# Mutations in an antibody Fv modelled against the RimO TRAM domain

The starting design was an antibody Fv set across a largely acidic face of the TRAM domain of RimO, the ribosomal protein uS12 methylthiotransferase of Pasteurella multocida. All structures and binding effects described here were computed, not observed experimentally.

Target: QQKVGKVFTVLVDEVDEEGIIARSIADAPEIDGVVYIDNPNRVAVKAGQFIEVKITRADAYDLYASLIN

Starting design: VH: QVQLVQSGGGVVQPRRSLRLSCAASGFTFSSYDMHWVRQAPGKGLEWVAVIWDDGEKKYYADSVKGRFTVSRDNSKNTLYLQMNSLRAEDTSVYYCARLNYEEIGGRWIGFSLDTWGQGTLVTVSS VL: QPVLTQPPSASGSPGQRVTISCSGSSSLLRRNDVNWYQQLPGTAPKLLIYSNNKRPSGVPDRFSGSKSGTSASLAISGLQSEDEAVYYCAAVNRYRLGVTVFGGGTKLTVL

Modelled complex:
């Protein structure tokens, strides 16, 4: 979709062992789904934290992203 | 009919290279991520690599990183695995497989390797 | 490294029901779907179950799957001699679409 390749600030909802679940807080008005973030290096993040991610893929509602260091 | 036909296997010496091919037919190849999975003789399945439908992203198992390169030519409907610096531990049947999913309510679900090639044996021996 | 554990073998007689277990950590199985693959002797694996419990077209309904907590299960009812195969569970990574961890496989013998 149009968002692929763009950088967003997202709000962390949950942290799993290999990934992060977040939501977009940018005013991308069509996004009301989940942001799934690959975290292979297990960078330390917490629920409630804001992080920057690069969108790699998207279905109609959900985004898939990688962390930006 | 969705089909994956593999070629390029053989017997090679350690530290040498080999390229595997996987020819696709019966579906729009450029719309699907493609995977390599291998199986050492008498052993289980081991995931090896994925390449995205557009070729822009690749992931590798740790056991092959830096030695193997997955690639695709969407104009020829062909998937490749370049295997360099081969080791005895790389001896396996190599399978290519197509990643499929369903779109339900606009979301991607049901990711699976729904179609597999016939397998290609690579033997690395001195 | 994520690990899925299966019994190395299982057996049953024709007409019986067998189950094959697959266990993993809560983090591996909580968010990741489980697929099952059947590998008949000398052949490539074949997708048998996806999304924990769904059957692809052409797979008979005597094959069923389930997932609960830290385990998944494949059930085969009405066991037939052609079901003799190795069965692999597999977890599909939710974050790296389609990246797969396979269990060690269960060799099913039909007595």
């Amino acid at each position: 979709q149009q968002k692929v390749g763009k950088v967003f600030t997202v709000l962390v909802d949950e942290v799993d062992e290999e990934g992060i679940i977040a939501r977009s807080i940018a005013d991308a008005p069509e996004i009301d789904g989940v942001v799934y973030i690959d975290n292979p290096n297990r960078v330390a993040v917490k629920a409630g934290q804001f992080i920057e991610v690069k969108i790699t893929r998207a279905d109609a509602y959900d985004l898939y992203a990688s962390l930006i260091n | 009919q969705v089909q994956l036909v593999q070629s390029g296997g053989g017997v090679v010496q350690p530290r040498r290279s080999l390229r595997l091919s996987c020819a696709a037919s019966g579906f729009t190849f450029s719309s699907y991520d493609m995977h390599w999975v291998r199986q050492a003789p008498g052993k289980g399945l081991e995931w090896v690599a994925v390449i995205w439908d557009d070729g822009e992203k690749k992931y590798y198992a740790d056991s092959v990183k830096g030695r193997f390169t997955v690639s695709r030519d969407n104009s020829k409907n062909t998937l490749y695995l370049q295997m360099n610096s081969l080791r005895a531990e790389d001896t396996s049947v190599y399978y290519c497989a197509r990643l499929n999913y369903e779109e339900i309510g606009g979301r991607w679900i049901g990711f699976s390797l729904d179609t597999w090639g016939q397998g290609t044996l690579v033997t690395v021996s001195s | 490294q994520p690990v899925l554990t299966q019994p190395p073998s299982a057996s049953g007689s024709p007409g019986q029901r067998v189950t094959i277990s697959c266990s993993g950590s809560s983090s591996l199985l909580r968010r990741n779907d489980v697929n099952w693959y059947q590998q008949l002797p000398g052949t490539a694996p074949k997708l048998l179950i996806y999304s924990n419990n769904k059957r692809p077209s052409g797979v008979p309904d005597r094959f069923s799957g389930s997932k609960s907590g830290t385990s998944a299960s494949l059930a085969i009812s009405g066991l037939q001699s052609e079901d003799e195969a190795v069965y692999y569970c597999a977890a599909v990574n939710r974050y790296r679409l389609g990246v797969t961890v396979f269990g060690g496989g269960t060799k099913l013998t039909v007595l």

Binder residues carry H: or L: for the heavy or light chain, and target residues have no prefix. Numbering is sequential along each chain.

The light chain presented L:Arg30 and L:Arg31 to Glu14, while its CDR-L3 loop laid L:Tyr95 across Ile21 and Tyr36 and paired L:Arg96 with Asp38. In the heavy chain, H:Asp33 and H:Asp53 formed salt bridges with Arg57, and CDR-H3 followed the target from Arg57 to Tyr64. This design served as the first lead.

## L:Lys30 and L:Leu93

With lysine in place of L:Arg30 and leucine in place of L:Asn93, predicted affinity decreased. Lysine preserved the salt bridge with Glu14, but leucine could not reproduce the asparagine's hydrogen bond to Glu18. Neighbouring CDR-L3 contacts with Tyr36 also lapsed.

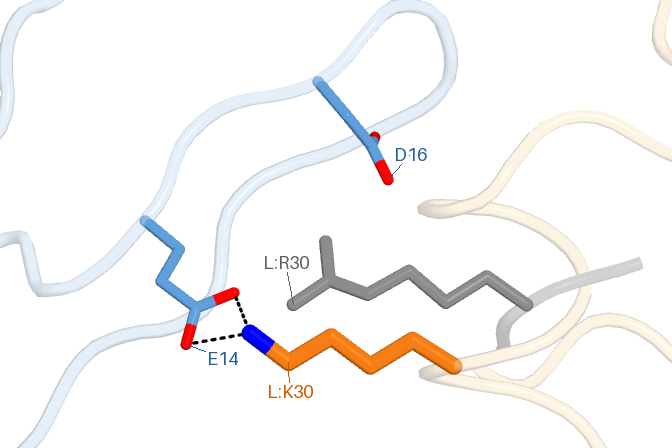
Lysine in place of L:Arg30 near Glu14 and Asp16, with the old side chain gray, the new one orange and target residues blue. The close-ups each come from a single predicted structure, whose polar contacts are dashed; only those that persist from model to model count as bonds in the text.

## H:Arg106 and L:Asn96

Arginine in place of H:Gly106 and asparagine in place of L:Arg96 were predicted to destabilize the complex. The new arginine kept the backbone hydrogen bond to Ala60 and reached Tyr61. Neutral asparagine, however, gave up the Asp38 salt bridge, which may have outweighed that gain.

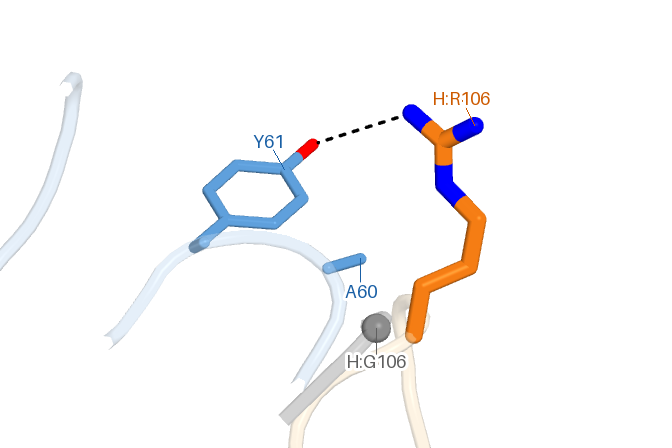
Arginine in place of H:Gly106, with Ala60 and Tyr61.

## H:Tyr57, L:Phe28, L:Tyr31 and L:Arg95

This candidate had tyrosine in place of H:Lys57, phenylalanine in place of L:Leu28, tyrosine in place of L:Arg31 and arginine in place of L:Tyr95. It was expected to be a stronger binder and became the current lead.

L:Arg95 replaced a hydrogen bond to Asp16 with a salt bridge, lay along Glu18 through Ile21, and bonded backbone to backbone with Asp38. Arginine suits such a site, offering a long stem for packing and a charged tip. In CDR-L1, L:Tyr31 surrendered salt bridges with Glu14 and Asp16 but hydrogen-bonded to Glu14 and covered Ile21 and Tyr36. H:Tyr57 and L:Phe28 made new contact with Thr56 and Glu18, respectively. The individual contributions could not be separated.

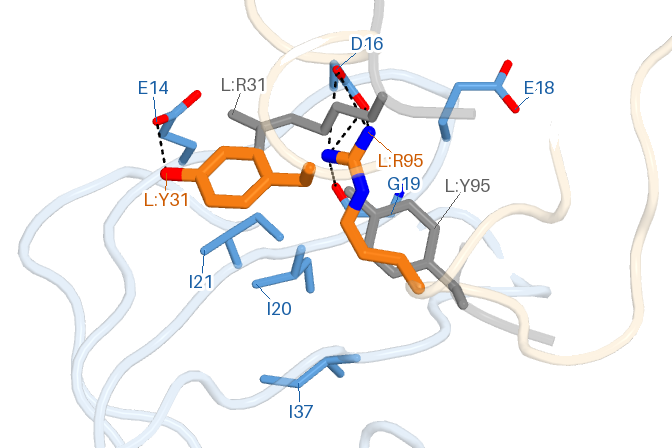
Arginine in place of L:Tyr95 and tyrosine in place of L:Arg31, with Glu14, Asp16, Glu18 and Ile21.

## L:Phe31, L:Tyr95, L:Lys96 and L:Tyr97

With phenylalanine in place of L:Tyr31, tyrosine in place of L:Arg95, lysine in place of L:Arg96 and tyrosine in place of L:Leu97, predicted binding was much weaker than for the current lead. Phenylalanine, lacking a hydroxyl, lost Glu14 and retained only Ile21. L:Tyr95 forfeited the Asp16 salt bridge and the Asp38 backbone bond. Lysine still paired with Asp38 and L:Tyr97 reached Arg57, apparently without compensating.

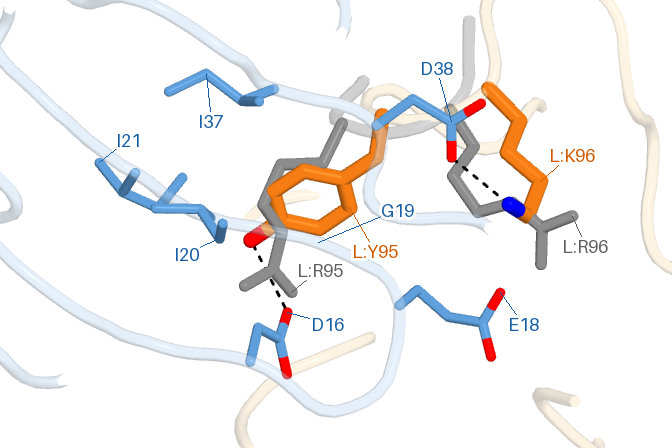
Tyrosine in place of L:Arg95 and lysine in place of L:Arg96, with Asp16, Ile21 and Asp38.

## L:Asn31 and L:Ile97

Asparagine in place of L:Tyr31 and isoleucine in place of L:Leu97 decreased predicted affinity. Isoleucine rested against Tyr64 as leucine had. The shorter asparagine touched Ile21 but neither Glu14 nor Tyr36, making it the likelier cause.

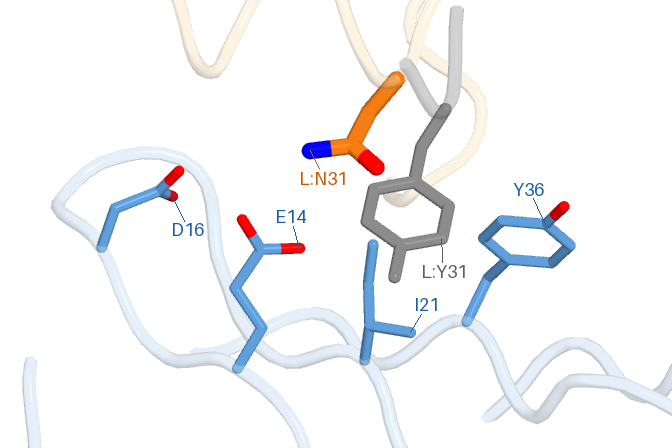
Asparagine in place of L:Tyr31, with Glu14, Ile21 and Tyr36.

## H:Phe101 and L:Ser93

Phenylalanine in place of H:Tyr101 and serine in place of L:Asn93 were predicted to stabilize the complex, and both were carried forward. Serine kept a hydrogen bond to Glu18, though not the one to its backbone, and Glu18 additionally engaged L:Asn32 and L:Arg95. The smaller polar side chain may have made room for these partners. Neither residue at H:101, in CDR-H3, contacted the target persistently.

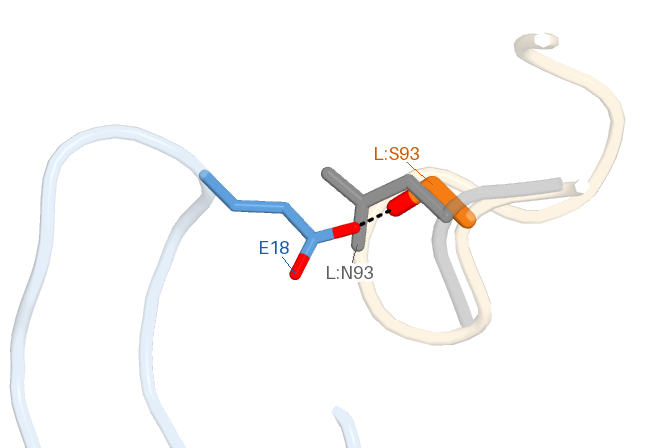
Serine in place of L:Asn93, with Glu18.

## H:Asp52, H:Pro108, L:Tyr95 and L:Gln100

With aspartate in place of H:Trp52, proline in place of H:Trp108, tyrosine in place of L:Arg95 and glutamine in place of L:Thr100, predicted affinity decreased sharply. No reliable binding geometry emerged, so new contacts could not be assessed. Both tryptophans had lain against Arg57 and L:Arg95 had paired with Asp16 and Glu18, so both chains plausibly lost anchors. L:Thr100 had made no lasting contact.

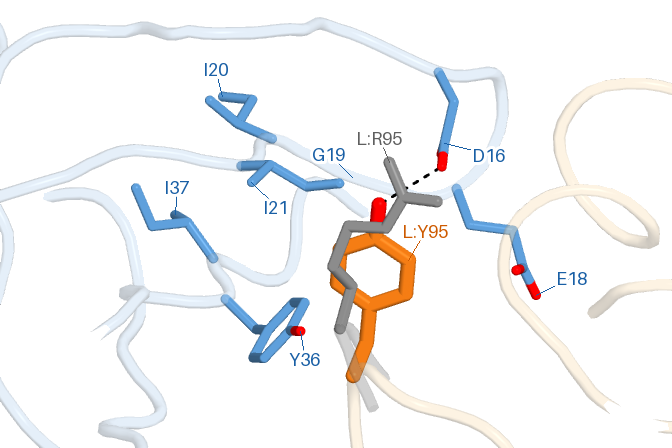
Tyrosine in place of L:Arg95, with Asp16, Glu18, Ile21 and Tyr36.

## H:Thr53, H:Phe57, L:Thr28 and L:Leu95

A candidate with threonine in place of H:Asp53, phenylalanine in place of H:Tyr57, threonine in place of L:Phe28 and leucine in place of L:Arg95 was expected to be a far weaker binder. Leucine still filled part of its site but offered Asp16 and Glu18 no charge. In CDR-H2, H:Thr53 only grazed Arg57, ending another salt bridge. L:Thr28 lost Glu18, and neither ring at H:57 held the target here.

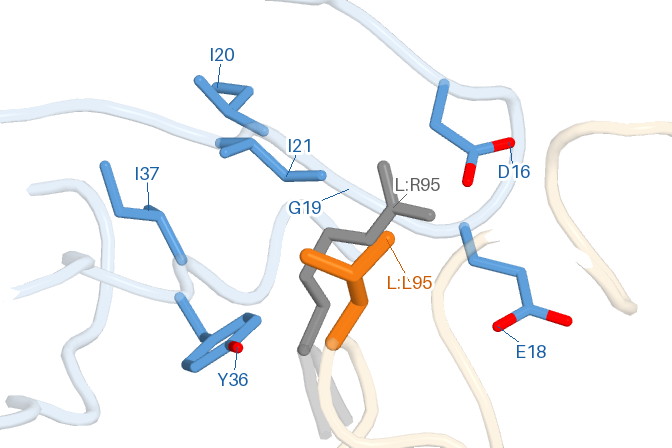
Leucine in place of L:Arg95, with Asp16, Glu18, Ile21 and Tyr36.

## L:Leu31 and L:Ala94

Leucine in place of L:Tyr31 and alanine in place of L:Arg94 were predicted to destabilize the complex severely. The Fv could not be placed with confidence. Both original residues had leaned on Tyr36, and L:Arg94 had hydrogen-bonded to Tyr64, so the smaller side chains may have left this aromatic patch uncovered.

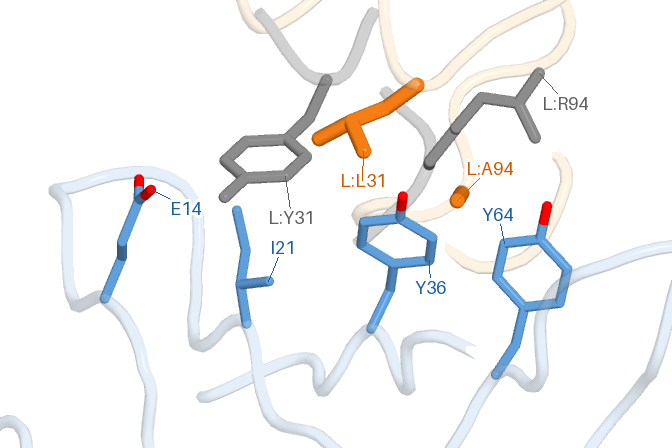
Leucine in place of L:Tyr31 and alanine in place of L:Arg94, with Glu14, Ile21, Tyr36 and Tyr64.

## H:Ile108 and L:Ala95

With isoleucine in place of H:Trp108 and alanine in place of L:Arg95, predicted binding was much weaker. Backbone hydrogen bonds to Asp59 and Asp38 survived, pointing to the side chains as the problem. Isoleucine missed Arg57, Ala58 and Tyr64, while alanine lost the salt bridges and most of the packing.

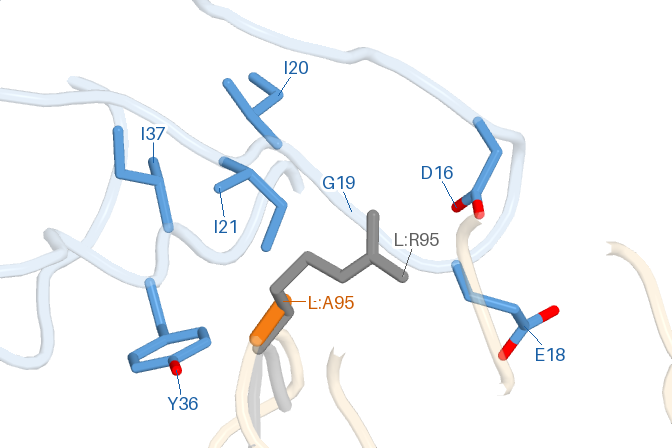
Alanine in place of L:Arg95, with Asp16, Glu18, Ile21 and Tyr36.

## H:Gly107, L:Asp31, L:Ile94 and L:Met97

Glycine in place of H:Arg107, aspartate in place of L:Tyr31, isoleucine in place of L:Arg94 and methionine in place of L:Leu97 greatly decreased predicted affinity. The modelled arrangement was too uncertain to assign contacts. Removing the arginines that had bound Asp62 and Tyr64, while adding a negative charge near Glu14, probably suited this acidic surface poorly.

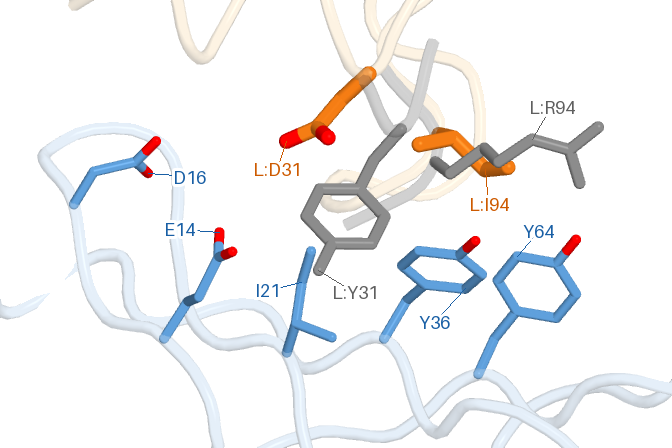
Aspartate in place of L:Tyr31 and isoleucine in place of L:Arg94, with Glu14, Asp16, Tyr36 and Tyr64.

## H:Phe99 and H:Gln105

With phenylalanine in place of H:Leu99 and glutamine in place of H:Gly105, predicted affinity increased, and this candidate became the current lead. The contacts did not explain the gain. H:99 stayed off the target, H:105 merely brushed Tyr61 before and after, and Glu18 lost its bonds to L:Asn32 and L:Arg95. An effect on CDR-H3 shape was possible but unproven.

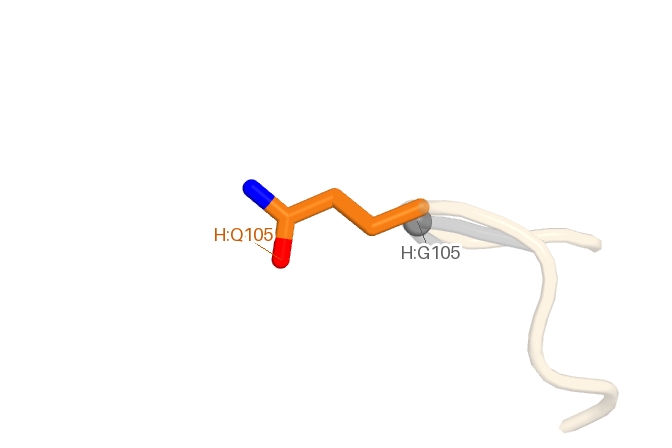
Glutamine in place of H:Gly105, with no target residue near enough to draw.

## H:Ala59, H:Ala106, H:Met107 and L:Ile95

Alanine in place of H:Tyr59, alanine in place of H:Gly106, methionine in place of H:Arg107 and isoleucine in place of L:Arg95 made predicted binding far weaker. Packing on Tyr61 and Ile21 persisted, as did the backbone bond to Ala60. However, the nonpolar replacements abandoned the H:Tyr59 hydrogen bond to Asp38 and the salt bridges with Asp62 and Asp16, suggesting that packing alone was insufficient.

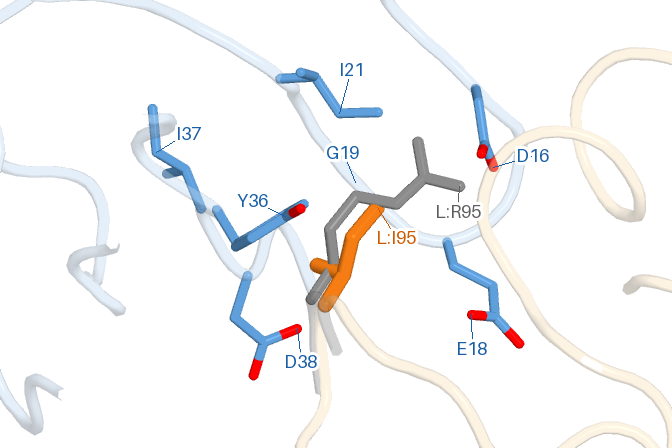
Isoleucine in place of L:Arg95, with Asp16, Ile21, Tyr36 and Asp38.

## H:Ile108 and L:Asn27

With isoleucine in place of H:Trp108 and asparagine in place of L:Ser27, the candidate was expected to be a weaker binder. The hydrogen bond from L:27 simply moved from Asp16 to Glu14. Isoleucine again held only Asp59, probably because it lacked the indole's reach.

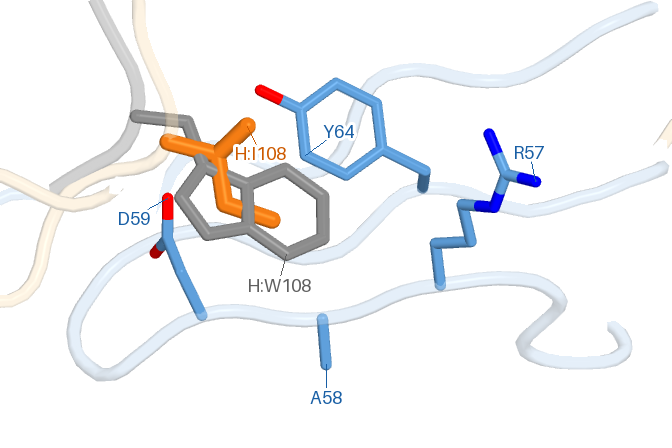
Isoleucine in place of H:Trp108, with Arg57, Ala58, Asp59 and Tyr64.

## H:Arg106, H:Gln107, H:Leu111 and L:Tyr32

Arginine in place of H:Gly106, glutamine in place of H:Arg107, leucine in place of H:Phe111 and tyrosine in place of L:Asn32 were predicted to destabilize the complex. The Fv shifted, and the mutated heavy-chain positions lost touch with Ala60, Tyr61, Asp62 and Tyr64. H:Phe101 took over packing on Arg57 and Ala58 from H:Trp108, and L:Tyr32 hydrogen-bonded to Glu18, but these gains appeared inadequate.

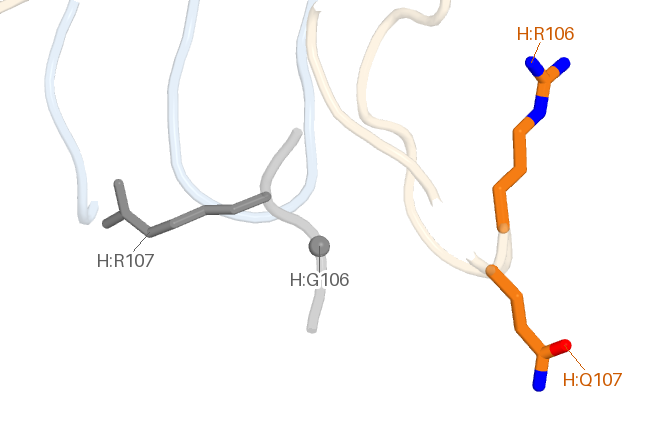
Glutamine in place of H:Arg107 and arginine in place of H:Gly106, with the old binder overlaid on the new pose and no target residue near enough to draw.

## H:Ile108 and H:Ala112

With isoleucine in place of H:Trp108 and alanine in place of H:Ser112, predicted affinity decreased. Neither residue at H:112 engaged the target, so the recurring loss of packing on Arg57, Ala58 and Tyr64 most likely accounted for the result.

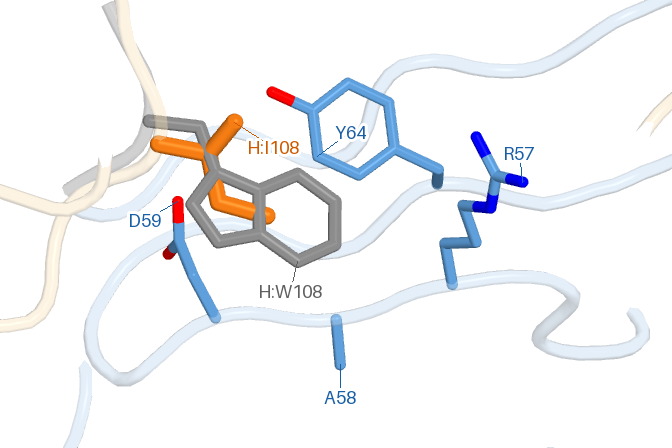
Isoleucine in place of H:Trp108, shown with Arg57, Ala58, Asp59 and Tyr64.

## H:Gly108 and L:Asn96

Glycine in place of H:Trp108 and asparagine in place of L:Arg96 gave much weaker predicted binding. Glycine only skimmed Tyr61, and the loop's backbone bonds to Asp59 and Ala60 disappeared. Asparagine turned to the Glu18 backbone, leaving Asp38 without either L:Arg96 or H:Tyr59.

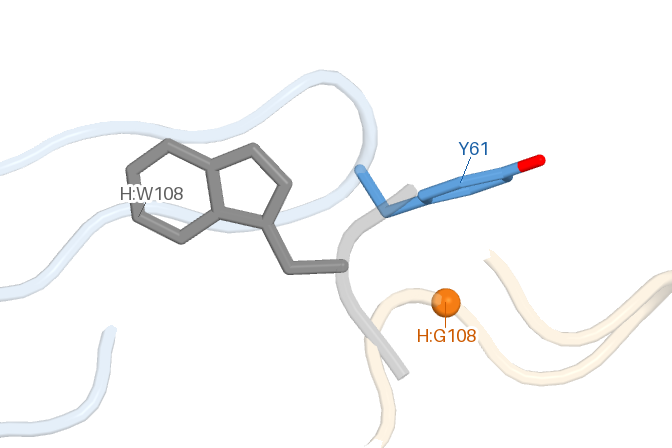
Glycine in place of H:Trp108 near Tyr61, with the old binder overlaid on the new pose.

## H:Ser53 and L:Arg93

Serine in place of H:Asp53 and arginine in place of L:Ser93 yielded a candidate expected to be a weaker binder. A salt bridge with Glu18 was gained, but the one from H:53 to Arg57 was lost. L:Arg95 also released the Asp38 backbone, perhaps disturbed by its bulkier neighbour.

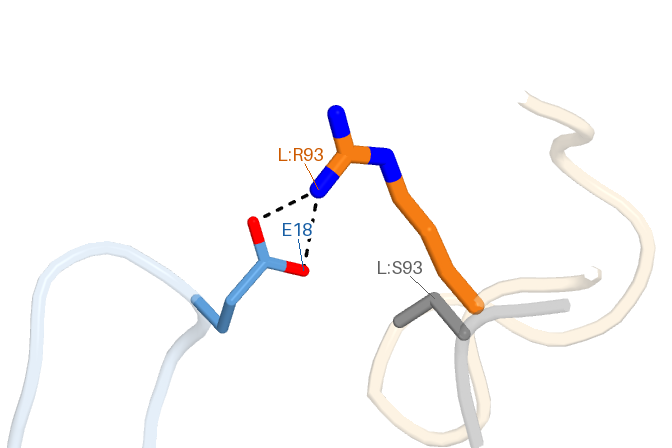
Arginine in place of L:Ser93, with Glu18.

## The final design and what the target favored

The best design was the lead that introduced H:Phe99 and H:Gln105. It also carried H:Tyr57, H:Phe101, L:Phe28, L:Tyr31, L:Ser93 and L:Arg95. Its interface was modelled with confidence, and predicted binding was far stronger than at the start.

Final design: VH: QVQLVQSGGGVVQPRRSLRLSCAASGFTFSSYDMHWVRQAPGKGLEWVAVIWDDGEYKYYADSVKGRFTVSRDNSKNTLYLQMNSLRAEDTSVYYCARFNFEEIQGRWIGFSLDTWGQGTLVTVSS VL: QPVLTQPPSASGSPGQRVTISCSGSSSFLRYNDVNWYQQLPGTAPKLLIYSNNKRPSGVPDRFSGSKSGTSASLAISGLQSEDEAVYYCAAVSRRRLGVTVFGGGTKLTVL

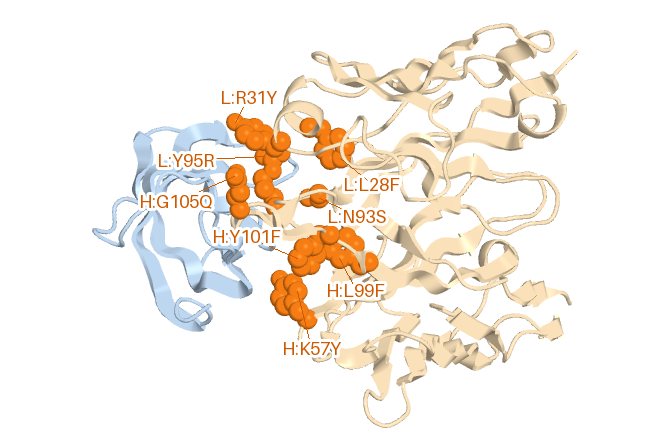
The whole final complex, with the target pale blue, the binder pale orange and side chains differing from the start as orange spheres.

Although mutations were always tested in groups, the predictions favored a consistent pattern. The acidic surface called for arginine at L:95 against Asp16 and positive charge at L:30, L:96 and H:107 against Glu14, Asp38 and Asp62. Basic Arg57 was matched by aspartates at H:33 and H:53. Broad packing came from tryptophans at H:52 and H:108, tyrosine at L:31 and arginine at L:94, while a small hydrogen-bonding residue suited L:93.

The predictions disfavored shrinking H:Trp108, replacing L:Tyr31 with smaller or hydroxyl-free side chains, and neutralizing the salt-bridging residues, above all L:Arg95. New peripheral contacts were not predicted to make up for losing these anchors.